An arginine lying near an aspartate on the strands of septation protein SpoVG gives this site a patch of mixed charge, with hydrophobic side chains close by. The target comes from an unclassified member of Candidatus Omnitrophota, and the binder is an antibody Fv.

Target sequence: MDIEVSRMFKFDGDGPVKAMADIIIEGQFAVRGFKVVSGKKGLFVGAPARQGKDGKWYDSACAITDEAKQALTATVLKAYEEDGEN

Starting design: VH: QVQLKESGPGLVAPSQSLSITCTVSGFKRRSVRFHWVRQPPGKGLEWLGIITSLGYTFYDSALMSRLSISKDNSKSQVFLKMNSLQSTDTAMYYCASPKNVSVNQLAYWGQGTLVTVSA VL: DVLMTQTPLSLPVSLGDQASISCRSSQILSDLGFGYVVEWYLQKPGQSPKLLIYKSSKRFSGVPDRFSGSGSGTDFTLKISGVEAEDLGVYYCFQLTHIKGTFGGGTQLEIK

Co-folded model of the target and the binder:
Amino acid sequence: MDIEVSRMFKFDGDGPVKAMADIIIEGQFAVRGFKVVSGKKGLFVGAPARQGKDGKWYDSACAITDEAKQALTATVLKAYEEDGEN
Amino acid sequence: QVQLKESGPGLVAPSQSLSITCTVSGFKRRSVRFHWVRQPPGKGLEWLGIITSLGYTFYDSALMSRLSISKDNSKSQVFLKMNSLQSTDTAMYYCASPKNVSVNQLAYWGQGTLVTVSA
Amino acid sequence: DVLMTQTPLSLPVSLGDQASISCRSSQILSDLGFGYVVEWYLQKPGQSPKLLIYKSSKRFSGVPDRFSGSGSGTDFTLKISGVEAEDLGVYYCFQLTHIKGTFGGGTQLEIK
């Protein structure tokens, strides 16, 4: 499954959310609002979520296979790290 | 340093096809996206399309039936083809790319190449 | 596709004036509340465009502090405090939503 980051916004500051990323799947579907999050064991990728009327957060989209989760995570984190290069 | 340079045919007859090459250097990686933009004389900038790092293409809706963008990573070249040229396709043609792969879009520009469509 | 409507088309100023250029999108330009998808470019006569502002409000490398960008949703503004002669030219706003781009129509900044 081809996954590309279409856009990324990196945050300045000390909060745990380090960036937001939008992706394109197979050149056909866009999913917005993935997050790069700093956890105790390093960076991970959080699914886009929408706040419901009850104030709780609900995932809008997620990878449901381990292969998709790994590909998504690798792609988003690679894009997050590439900013430091030409 | 990053450089982009467009090379095109100059003068093209109506109804013929346009082919422009953007030659690229100075990027560390080949996973870079490229945009094509044109500017008719005395008029504004018009976005034409984009090719992603994996080779997917997206075009302006009004022009998509006539446009084709491709690339050859081994030659560090990006190509624009436009069919069925008319005089209204006369413009300066630019290739452009981001500085940061996902953050800004048109940080680096070529010098442009003028294409004139005339009988 | 997203339409970007830019005003004014022509903006005559005296050197040292403040200038304000507006860009309005036909759709909300937001990534889950960010609204940071507009870029601003300056094209001087005979030159390729140059990036000034990205993410609606961040100055690109080498861009003077007199340039500032703001806005969210559908309304975006570029401001120039204390216009200098080197600022003259045509300004364009630009957006990229779902990887398709659109420019505004341009604003010519010129001396009165």
């Amino acid at each position: 499954m081809d996954i590309e980051v279409s856009r990324m916004f990196k945050f300045d500051g000390d909060g745990p959310v380090k960036a937001m990323a939008d992706i394109i799947i197979e050149g056909q579907f866009a999913v917005r609002g993935f997050k790069v999050v700093s956890g105790k064991k390093g960076l991970f990728v959080g699914a886009p979520a929408r706040q419901g009327k009850d104030g709780k957060w609900y995932d809008s989209a997620c990878a449901i296979t381990d292969e998709a989760k790994q590909a998504l995570t690798a792609t988003v984190l690679k894009a997050y790290e590439e900013d430091g290069e030409n | 340093q990053v450089q982009l340079k467009e090379s095109g045919p100059g003068l093209v007859a109506p109804s013929q096809s346009l082919s422009i090459t953007c030659t690229v250097s100075g990027f560390k990686r080949r996973s870079v996206r490229f945009h094509w933009v044109r500017q008719p004389p005395g008029k504004g900038l018009e976005w034409l399309g984009i090719i992603t790092s994996l080779g997917y293409t997206f075009y302006d809706s009004a022009l998509m039936s006539r446009l084709s963008i491709s690339k050859d990573n081994s030659k560090s070249q990006v190509f624009l083809k436009m069919n069925s040229l008319q005089s209204t396709d006369t413009a300066m043609y630019y290739c452009a790319s981001p500085k940061n792969v996902s953050v800004n879009q048109l940080a680096y520009w070529g010098q442009g190449t003028l294409v004139t469509v005339s009988a | 596709d997203v339409l970007m409507t830019q005003t004014p088309l022509s903006l005559p100023v005296s050197l040292g004036d403040q200038a304000s250029i507006s860009c309005r999108s036909s759709q909300i330009l937001s990534d889950l509340g960010f609204g940071y998808v507009v870029e601003w470019y300056l094209q001087k006569p005979g030159q390729s465009p140059k990036l000034l502002i990205y993410k609606s409000s961040k100055r690109f490398s080498g861009v003077p502090d007199r340039f500032s960008g703001s806005g969210s949703g559908t309304d975006f503004t570029l401001k120039i405090s204390g216009v200098e002669a080197e600022d003259l030219g045509v300004y364009y706003c630009f957006q990229l939503t779902h990887i398709k781009g659109t420019f505004g129509g341009g604003t010519q900044l010129e001396i009165k």

All structures and effects described here come from computation, with nothing measured experimentally. Binder residues are labelled heavy or light, and unlabelled residues are the target's. Numbering is sequential along each chain.

## Round 1: CDR-L3

The substitutions are light leucine 96 to asparagine and light histidine 98 to aspartate. The leucine grazes target Arg7, and the histidine rests on Arg32.

Computed binding goes up, making this the current lead. Light Asp98 forms a salt bridge with Arg32, while light Asp31 loses its own and light Asn96 has no stable contact. The new charge pair is the likelier cause, though it is not tested alone.

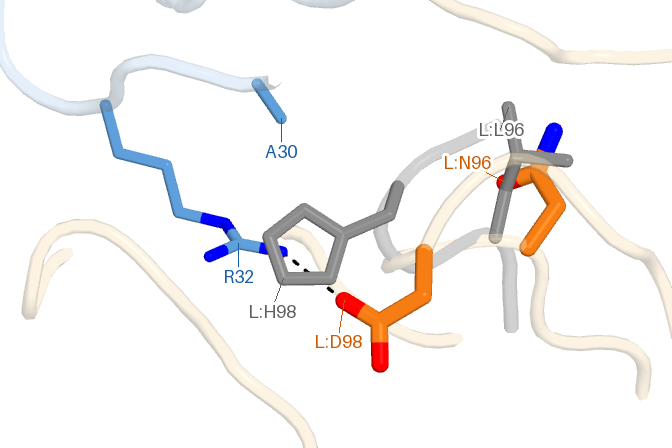
Light histidine 98 to aspartate and leucine 96 to asparagine near Ala30 and Arg32, with old side chains gray, new ones orange and target residues blue. These views use one predicted model apiece and draw its polar contacts as dashes; the text goes by what most predictions agree on, which may be fewer bonds.

## Round 2: Four loops

Heavy serine 53 changes to glycine, heavy asparagine 100 to serine, light serine 30 to glutamate and light phenylalanine 34 to isoleucine. Respectively, the old residues hydrogen-bond to Glu4, skim the target's C-terminal tail, brush Arg32, and cover Phe11 and Met20.

Computed binding holds level, and the current lead stays. Heavy Gly53 keeps a backbone bond to Glu4, heavy Ser100 bonds to Glu82, and light Ile34 moves onto Phe9. Gains and losses may cancel.

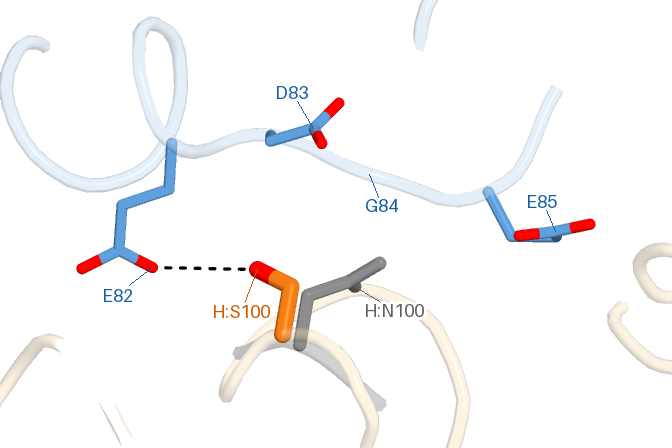
Heavy asparagine 100 to serine beside target Glu82 through Glu85.

## Round 3: Two threonines

This round takes light leucine 32 to threonine and light tyrosine 54 to threonine. The leucine, in CDR-L1, lies against Met20 and Asp22, whereas the framework tyrosine has no regular partner.

Computed binding is essentially unchanged, and neither is kept. Light Thr32 scarcely reaches the target, suggesting that the leucine's packing contributes little.

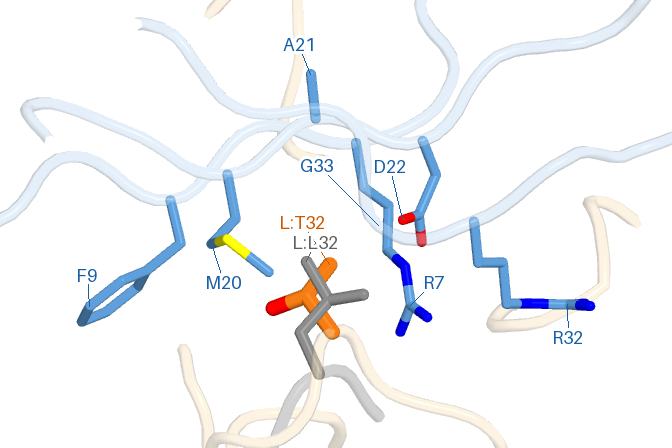
Light leucine 32 to threonine facing target Phe9, Met20 and Asp22.

## Round 4: CDR-L1 and both third loops

The substitutions are heavy valine 101 to leucine, light aspartate 31 to arginine, light leucine 32 to tyrosine and light threonine 97 to leucine. Light Leu32 sits on Met20 and Asp22. The valine only brushes Val5, Ser6 and Ala79, the aspartate Arg7, and the threonine Arg7 and Arg32.

Computed binding rises, and all four enter the current lead. Light Tyr32 spreads across Phe9, Met20, Asp22 and Gly33, hydrogen-bonding to Asp22 and the Gly33 backbone. Light Arg31 forms a salt bridge with Asp22 despite the nearby positive Arg32, and the heavy Leu101 backbone bonds to Asp83. Giving Asp22 polar partners plausibly helps, but no substitution is isolated.

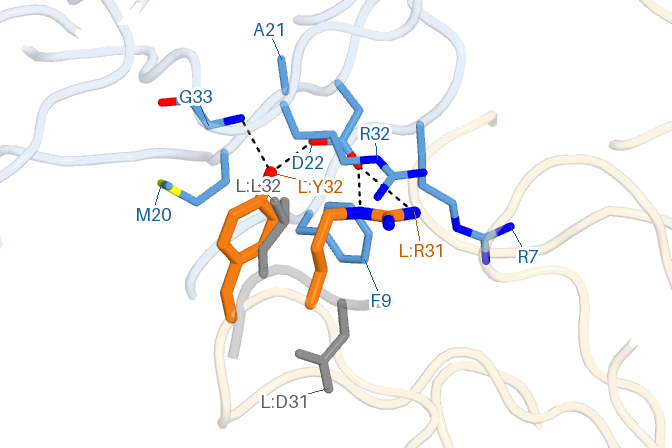
Light leucine 32 to tyrosine and aspartate 31 to arginine around target Met20, Asp22, Arg32 and Gly33.

## Round 5: Light positions 32 and 99

Light tyrosine 32 goes to tryptophan and light isoleucine 99 to asparagine. The tyrosine bonds to Asp22 and Gly33, and the isoleucine contacts Ser6 and Ile24.

The pair sends computed binding sharply down and is discarded. Light Trp32 retains only Met20, and light Asn99 hardly meets its neighbors. The larger ring probably cannot reproduce the hydroxyl's bonds, while an amide is a poor match for nonpolar Ile24.

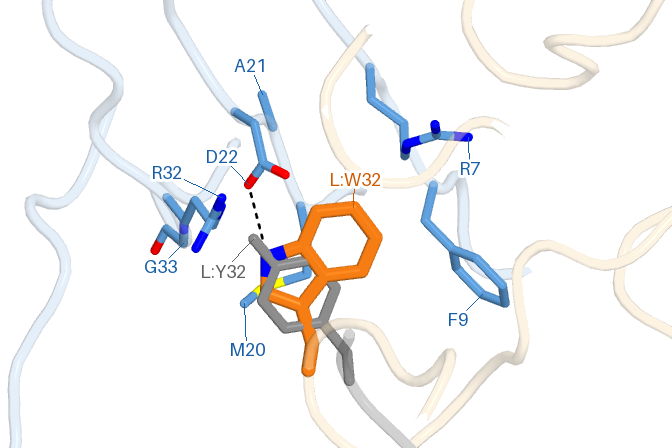
Light tyrosine 32 to tryptophan near target Met20, Asp22 and Gly33.

## Round 6: Charged replacements

Heavy arginine 30 changes to aspartate, heavy serine 53 to lysine, heavy tyrosine 56 to aspartate and light tyrosine 32 to lysine. The arginine lies near Lys78, and the serine's backbone bonds to Glu4. Heavy Tyr56 bonds to Asp2 and covers Glu26 and Gly27, while light Tyr32 occupies the Asp22 patch.

Computed binding falls far below the current lead, and the pose shifts. Heavy Lys53 gains a salt bridge with Glu82, but heavy Asp56 sits near the like-charged Glu4 and light Lys32 merely grazes Met20. Losing both aromatic rings likely outweighs the new bridge.

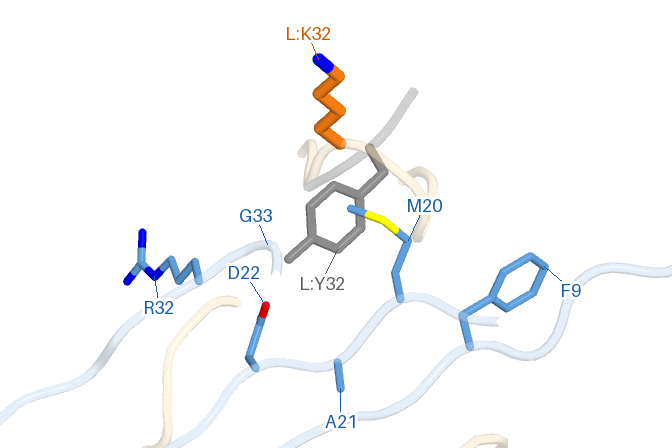
Light tyrosine 32 to lysine near target Phe9, Met20 and Asp22.

## Round 7: CDR-H1 and CDR-H3

The heavy chain takes arginine 29 to glutamine, serine 31 to glycine, leucine 101 to phenylalanine and serine 102 to glycine. The first brushes Glu82 and the second hydrogen-bonds to it. The others bond to Asp83 through their backbones, with heavy Ser102 also touching Met8.

No real change in computed binding follows, so the current lead stands. Heavy Phe101 settles against Val5 and Ala79, and this hydrophobic packing may offset the lost hydrogen bonds.

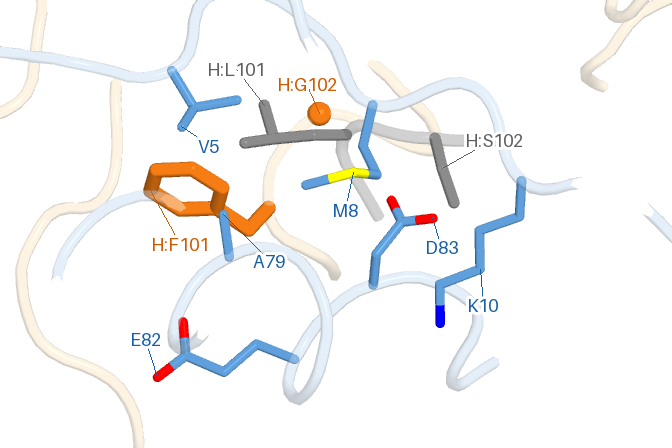
Heavy leucine 101 to phenylalanine and serine 102 to glycine among target Val5, Met8, Ala79 and Asp83.

## Round 8: The heavy loops and CDR-L3

The substitutions are heavy arginine 30 to tyrosine, heavy leucine 54 to valine, heavy lysine 99 to serine and light isoleucine 99 to leucine. Heavy Leu54 lies on Asp2 and Glu4, with a backbone bond to the latter, and light Ile99 meets Ser6 and Ile24. The arginine is near Lys78, and the lysine skims Asn86.

Computed binding drops steeply, and the set is rejected. The complex cannot be modelled reliably, so contacts offer no explanation.

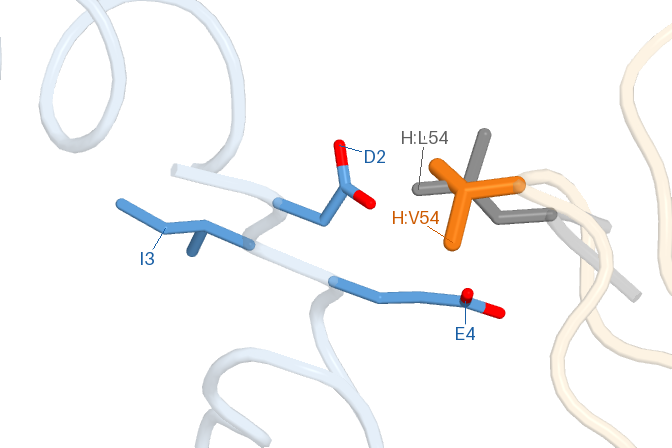
Heavy leucine 54 to valine with target Asp2, Ile3 and Glu4.

## Round 9: Both first loops

Heavy serine 31 to histidine accompanies light tyrosine 32 to leucine. The serine hydrogen-bonds to Glu82, and the tyrosine to Asp22 and Gly33.

Computed binding goes down, leaving the current lead in place. Heavy His31 finds no partner, light Leu32 only brushes Met20, and light Arg31 loses its salt bridge with Asp22. The tyrosine may help position its neighbor as well as making its own bonds.

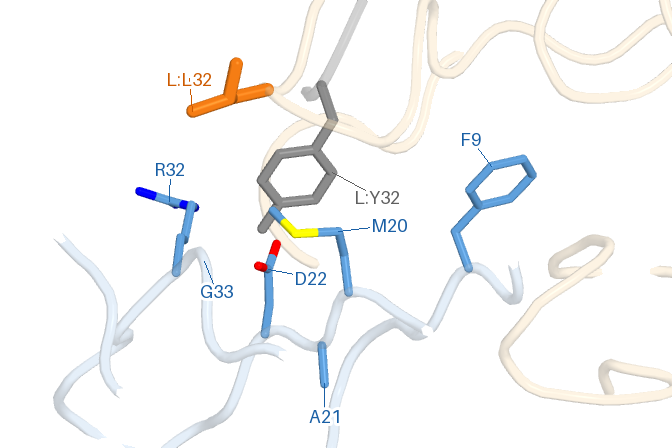
Light tyrosine 32 to leucine opposite target Met20, Asp22 and Gly33.

## Round 10: Both third loops

Heavy asparagine 100 changes to leucine, heavy leucine 101 to isoleucine, light asparagine 96 to lysine and light aspartate 98 to tyrosine. In the current lead, both heavy residues hydrogen-bond to Asp83, light Asn96 bonds to Arg7, and light Asp98 pairs with Arg32.

A large fall in computed binding rules the set out. No dependable pose emerges, so any reason is tentative, but removing an acid and adding a lysine beside target arginines is plausibly unfavorable.

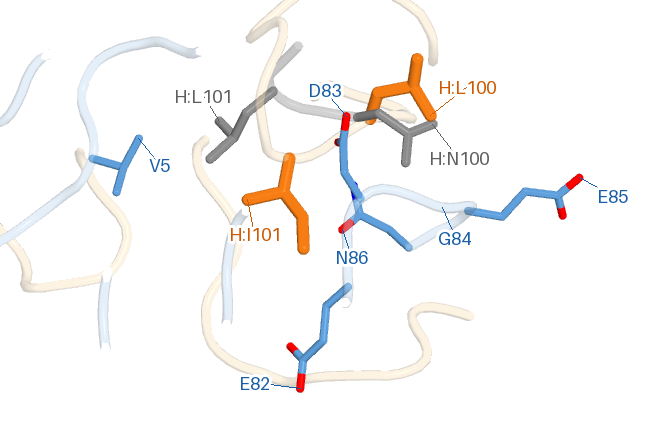
Heavy asparagine 100 to leucine and leucine 101 to isoleucine with target Val5 and Glu82 through Asn86.

## Round 11: Four polar residues

This round takes heavy threonine 52 to leucine, heavy serine 102 to asparagine, light tyrosine 32 to asparagine and light asparagine 96 to tryptophan. Their hydrogen-bond partners are, in order, Glu4, Asp83, Asp22 with Gly33, and Arg7.

Computed binding declines, and nothing is carried forward. Heavy Leu52, heavy Asn102 and light Trp96 touch Glu4, Met8 and Arg7 without hydrogen bonds. Light Asn32 makes only faint contact, and light Arg31 loses Asp22. The missing polar bonds probably account for the decline together.

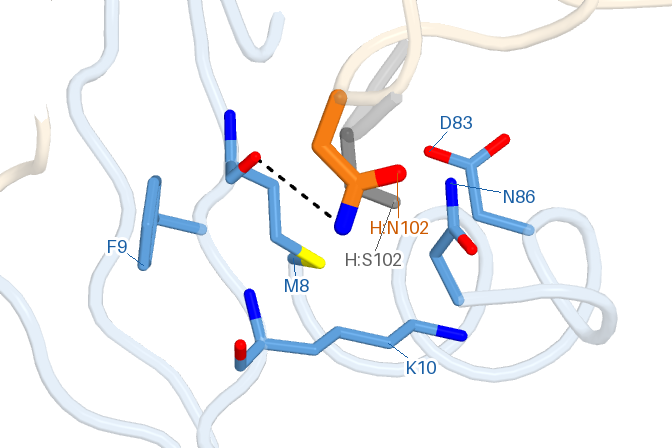
Heavy serine 102 to asparagine near target Met8 and Asp83.

## Round 12: CDR-H2

Heavy leucine 54 goes to isoleucine and heavy phenylalanine 58 to leucine. The old leucine contacts Asp2 and Glu4, and the ring rests on Ile24 and Gly27.

Although both are conservative, computed binding goes down and they are dropped. Heavy Ile54 loses Asp2 and the backbone bond to Glu4, while heavy Leu58 has no lasting contact. Shape and reach seem to matter here beyond hydrophobicity.

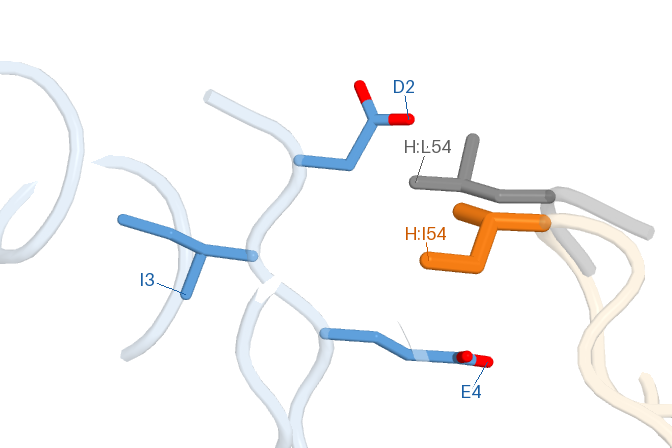
Heavy leucine 54 to isoleucine alongside target Asp2, Ile3 and Glu4.

## Round 13: CDR-H1 and CDR-L1

The substitutions are heavy serine 31 to lysine and light phenylalanine 34 to isoleucine. The serine bonds to Glu82, and the phenylalanine leans on Phe11.

Computed binding stays about where it is, as does the current lead. Heavy Lys31 gives up the Glu82 bond, and light Ile34 contacts Phe9 and Phe11. An aliphatic side chain apparently serves these rings adequately.

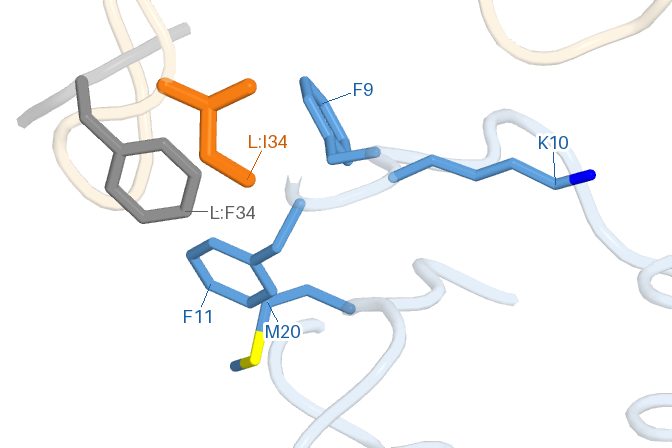
Light phenylalanine 34 to isoleucine beside target Phe9 and Phe11.

## Round 14: Redistributing charge

Heavy asparagine 100 changes to arginine, heavy serine 102 to aspartate, light arginine 31 to glutamine and light lysine 58 to arginine. Both heavy residues bond to Asp83, light Arg31 pairs with Asp22, and the lysine grazes Asp12.

The result is lower computed binding, so the current lead remains. The Asp83 bonds and Asp22 bridge disappear, and heavy Arg100 approaches the positive Lys10. Light Arg58 gains a salt bridge with Asp12 and contacts with Phe9 and Lys10, seemingly too little to compensate.

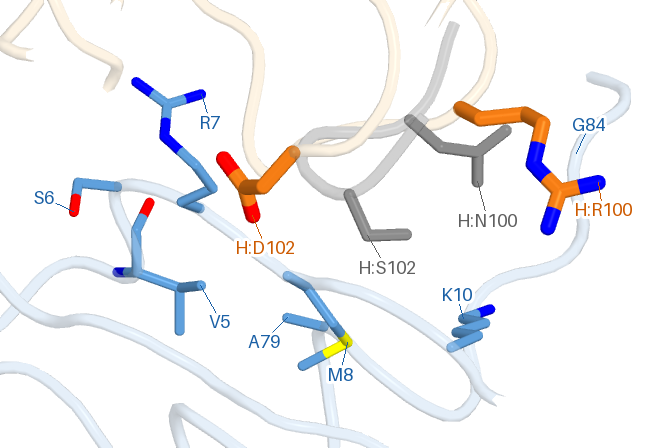
Heavy serine 102 to aspartate and asparagine 100 to arginine near target Met8, Lys10 and Gly84, with the old binder overlaid on the new pose.

## Round 15: The heavy loops and CDR-L1

This round takes heavy arginine 33 to threonine, heavy serine 53 to lysine, heavy asparagine 100 to valine and light glutamate 39 to aspartate. The arginine bonds to the Val5 and Ser6 backbone, the serine to Glu4 and the asparagine to Asp83. The glutamate has no consistent contact.

Computed binding is little changed, and the set is not adopted. Heavy Thr33 loses the strand, heavy Lys53 keeps the backbone bond, and heavy Val100 meets Gly84. New CDR-H1 contacts with Glu82 and Asn86 may make up the difference.

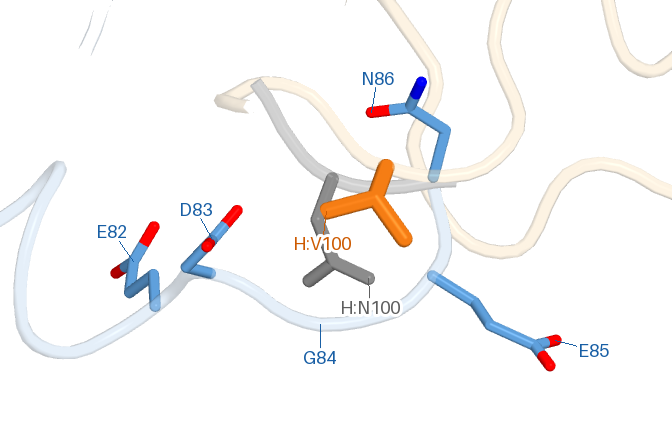
Heavy asparagine 100 to valine beside target Glu82 through Asn86.

## Round 16: Near Glu4, Arg7 and Glu82

The substitutions are heavy serine 31 to lysine, heavy serine 53 to glycine, light valine 37 to leucine and light asparagine 96 to serine. The serines bond to Glu82 and Glu4 respectively, while the valine touches Arg7 and the asparagine hydrogen-bonds to it.

Computed binding goes up, and all four join the current lead. Light Leu37 reaches Phe9 as well as Arg7, and the backbones of light Ser96 and heavy Leu101 bond to Arg7. Heavy Gly53 retains its Glu4 bond, while heavy Lys31 is unengaged. Both heavy substitutions appear in earlier neutral rounds, which points to the light pair and a closer fit around Arg7 without isolating either.

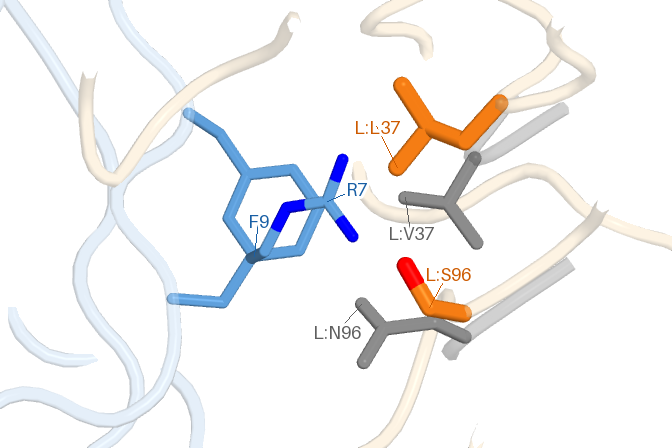
Light valine 37 to leucine and asparagine 96 to serine with target Arg7 and Phe9.

## The final design

The best design overall combines rounds 1, 4 and 16. Its computed binding is far above the start, and its interface is predicted with confidence.

Final design: VH: QVQLKESGPGLVAPSQSLSITCTVSGFKRRKVRFHWVRQPPGKGLEWLGIITGLGYTFYDSALMSRLSISKDNSKSQVFLKMNSLQSTDTAMYYCASPKNLSVNQLAYWGQGTLVTVSA VL: DVLMTQTPLSLPVSLGDQASISCRSSQILSRYGFGYLVEWYLQKPGQSPKLLIYKSSKRFSGVPDRFSGSGSGTDFTLKISGVEAEDLGVYYCFQSLDIKGTFGGGTQLEIK

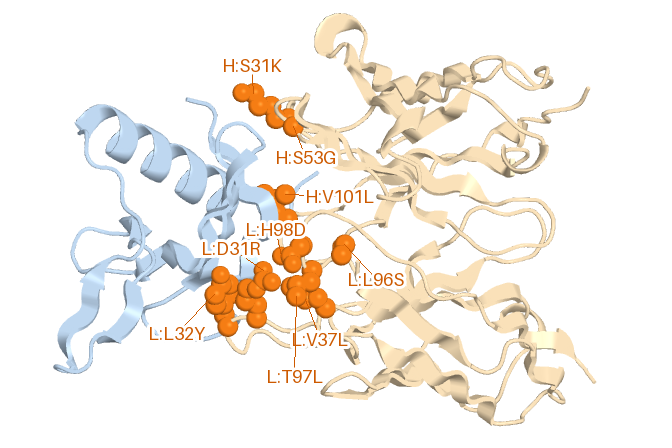
The final complex, with the target pale blue, the binder pale orange and side chains that differ from the start as orange spheres.

## What the target wants

The predictions favor tyrosine at light 32, packing over Phe9 and Met20 while bonding to Asp22 and Gly33. Every round that replaces it lowers computed binding, although always alongside other substitutions. They also favor complementary charges, with light Arg31 facing Asp22 and light Asp98 facing Arg32, and leucine at light 37 with a small serine at light 96 around Arg7.

In CDR-H2, the favored residues are heavy Leu54, heavy Tyr56 and heavy Phe58, covering Asp2, Glu4, Ile24 and Gly27, with heavy Thr52 bonding to Glu4. Heavy 101 and 102 supply backbone bonds to Arg7 and Asp83. Heavy 31 and 53 appear more permissive, and light 34 accepts phenylalanine or isoleucine.

The predictions argue against placing like charges near Glu4, Arg7 or Lys10, reshaping the hydrophobic side chains of CDR-H2, replacing light Ile99, and taking away the polar partners of Asp22.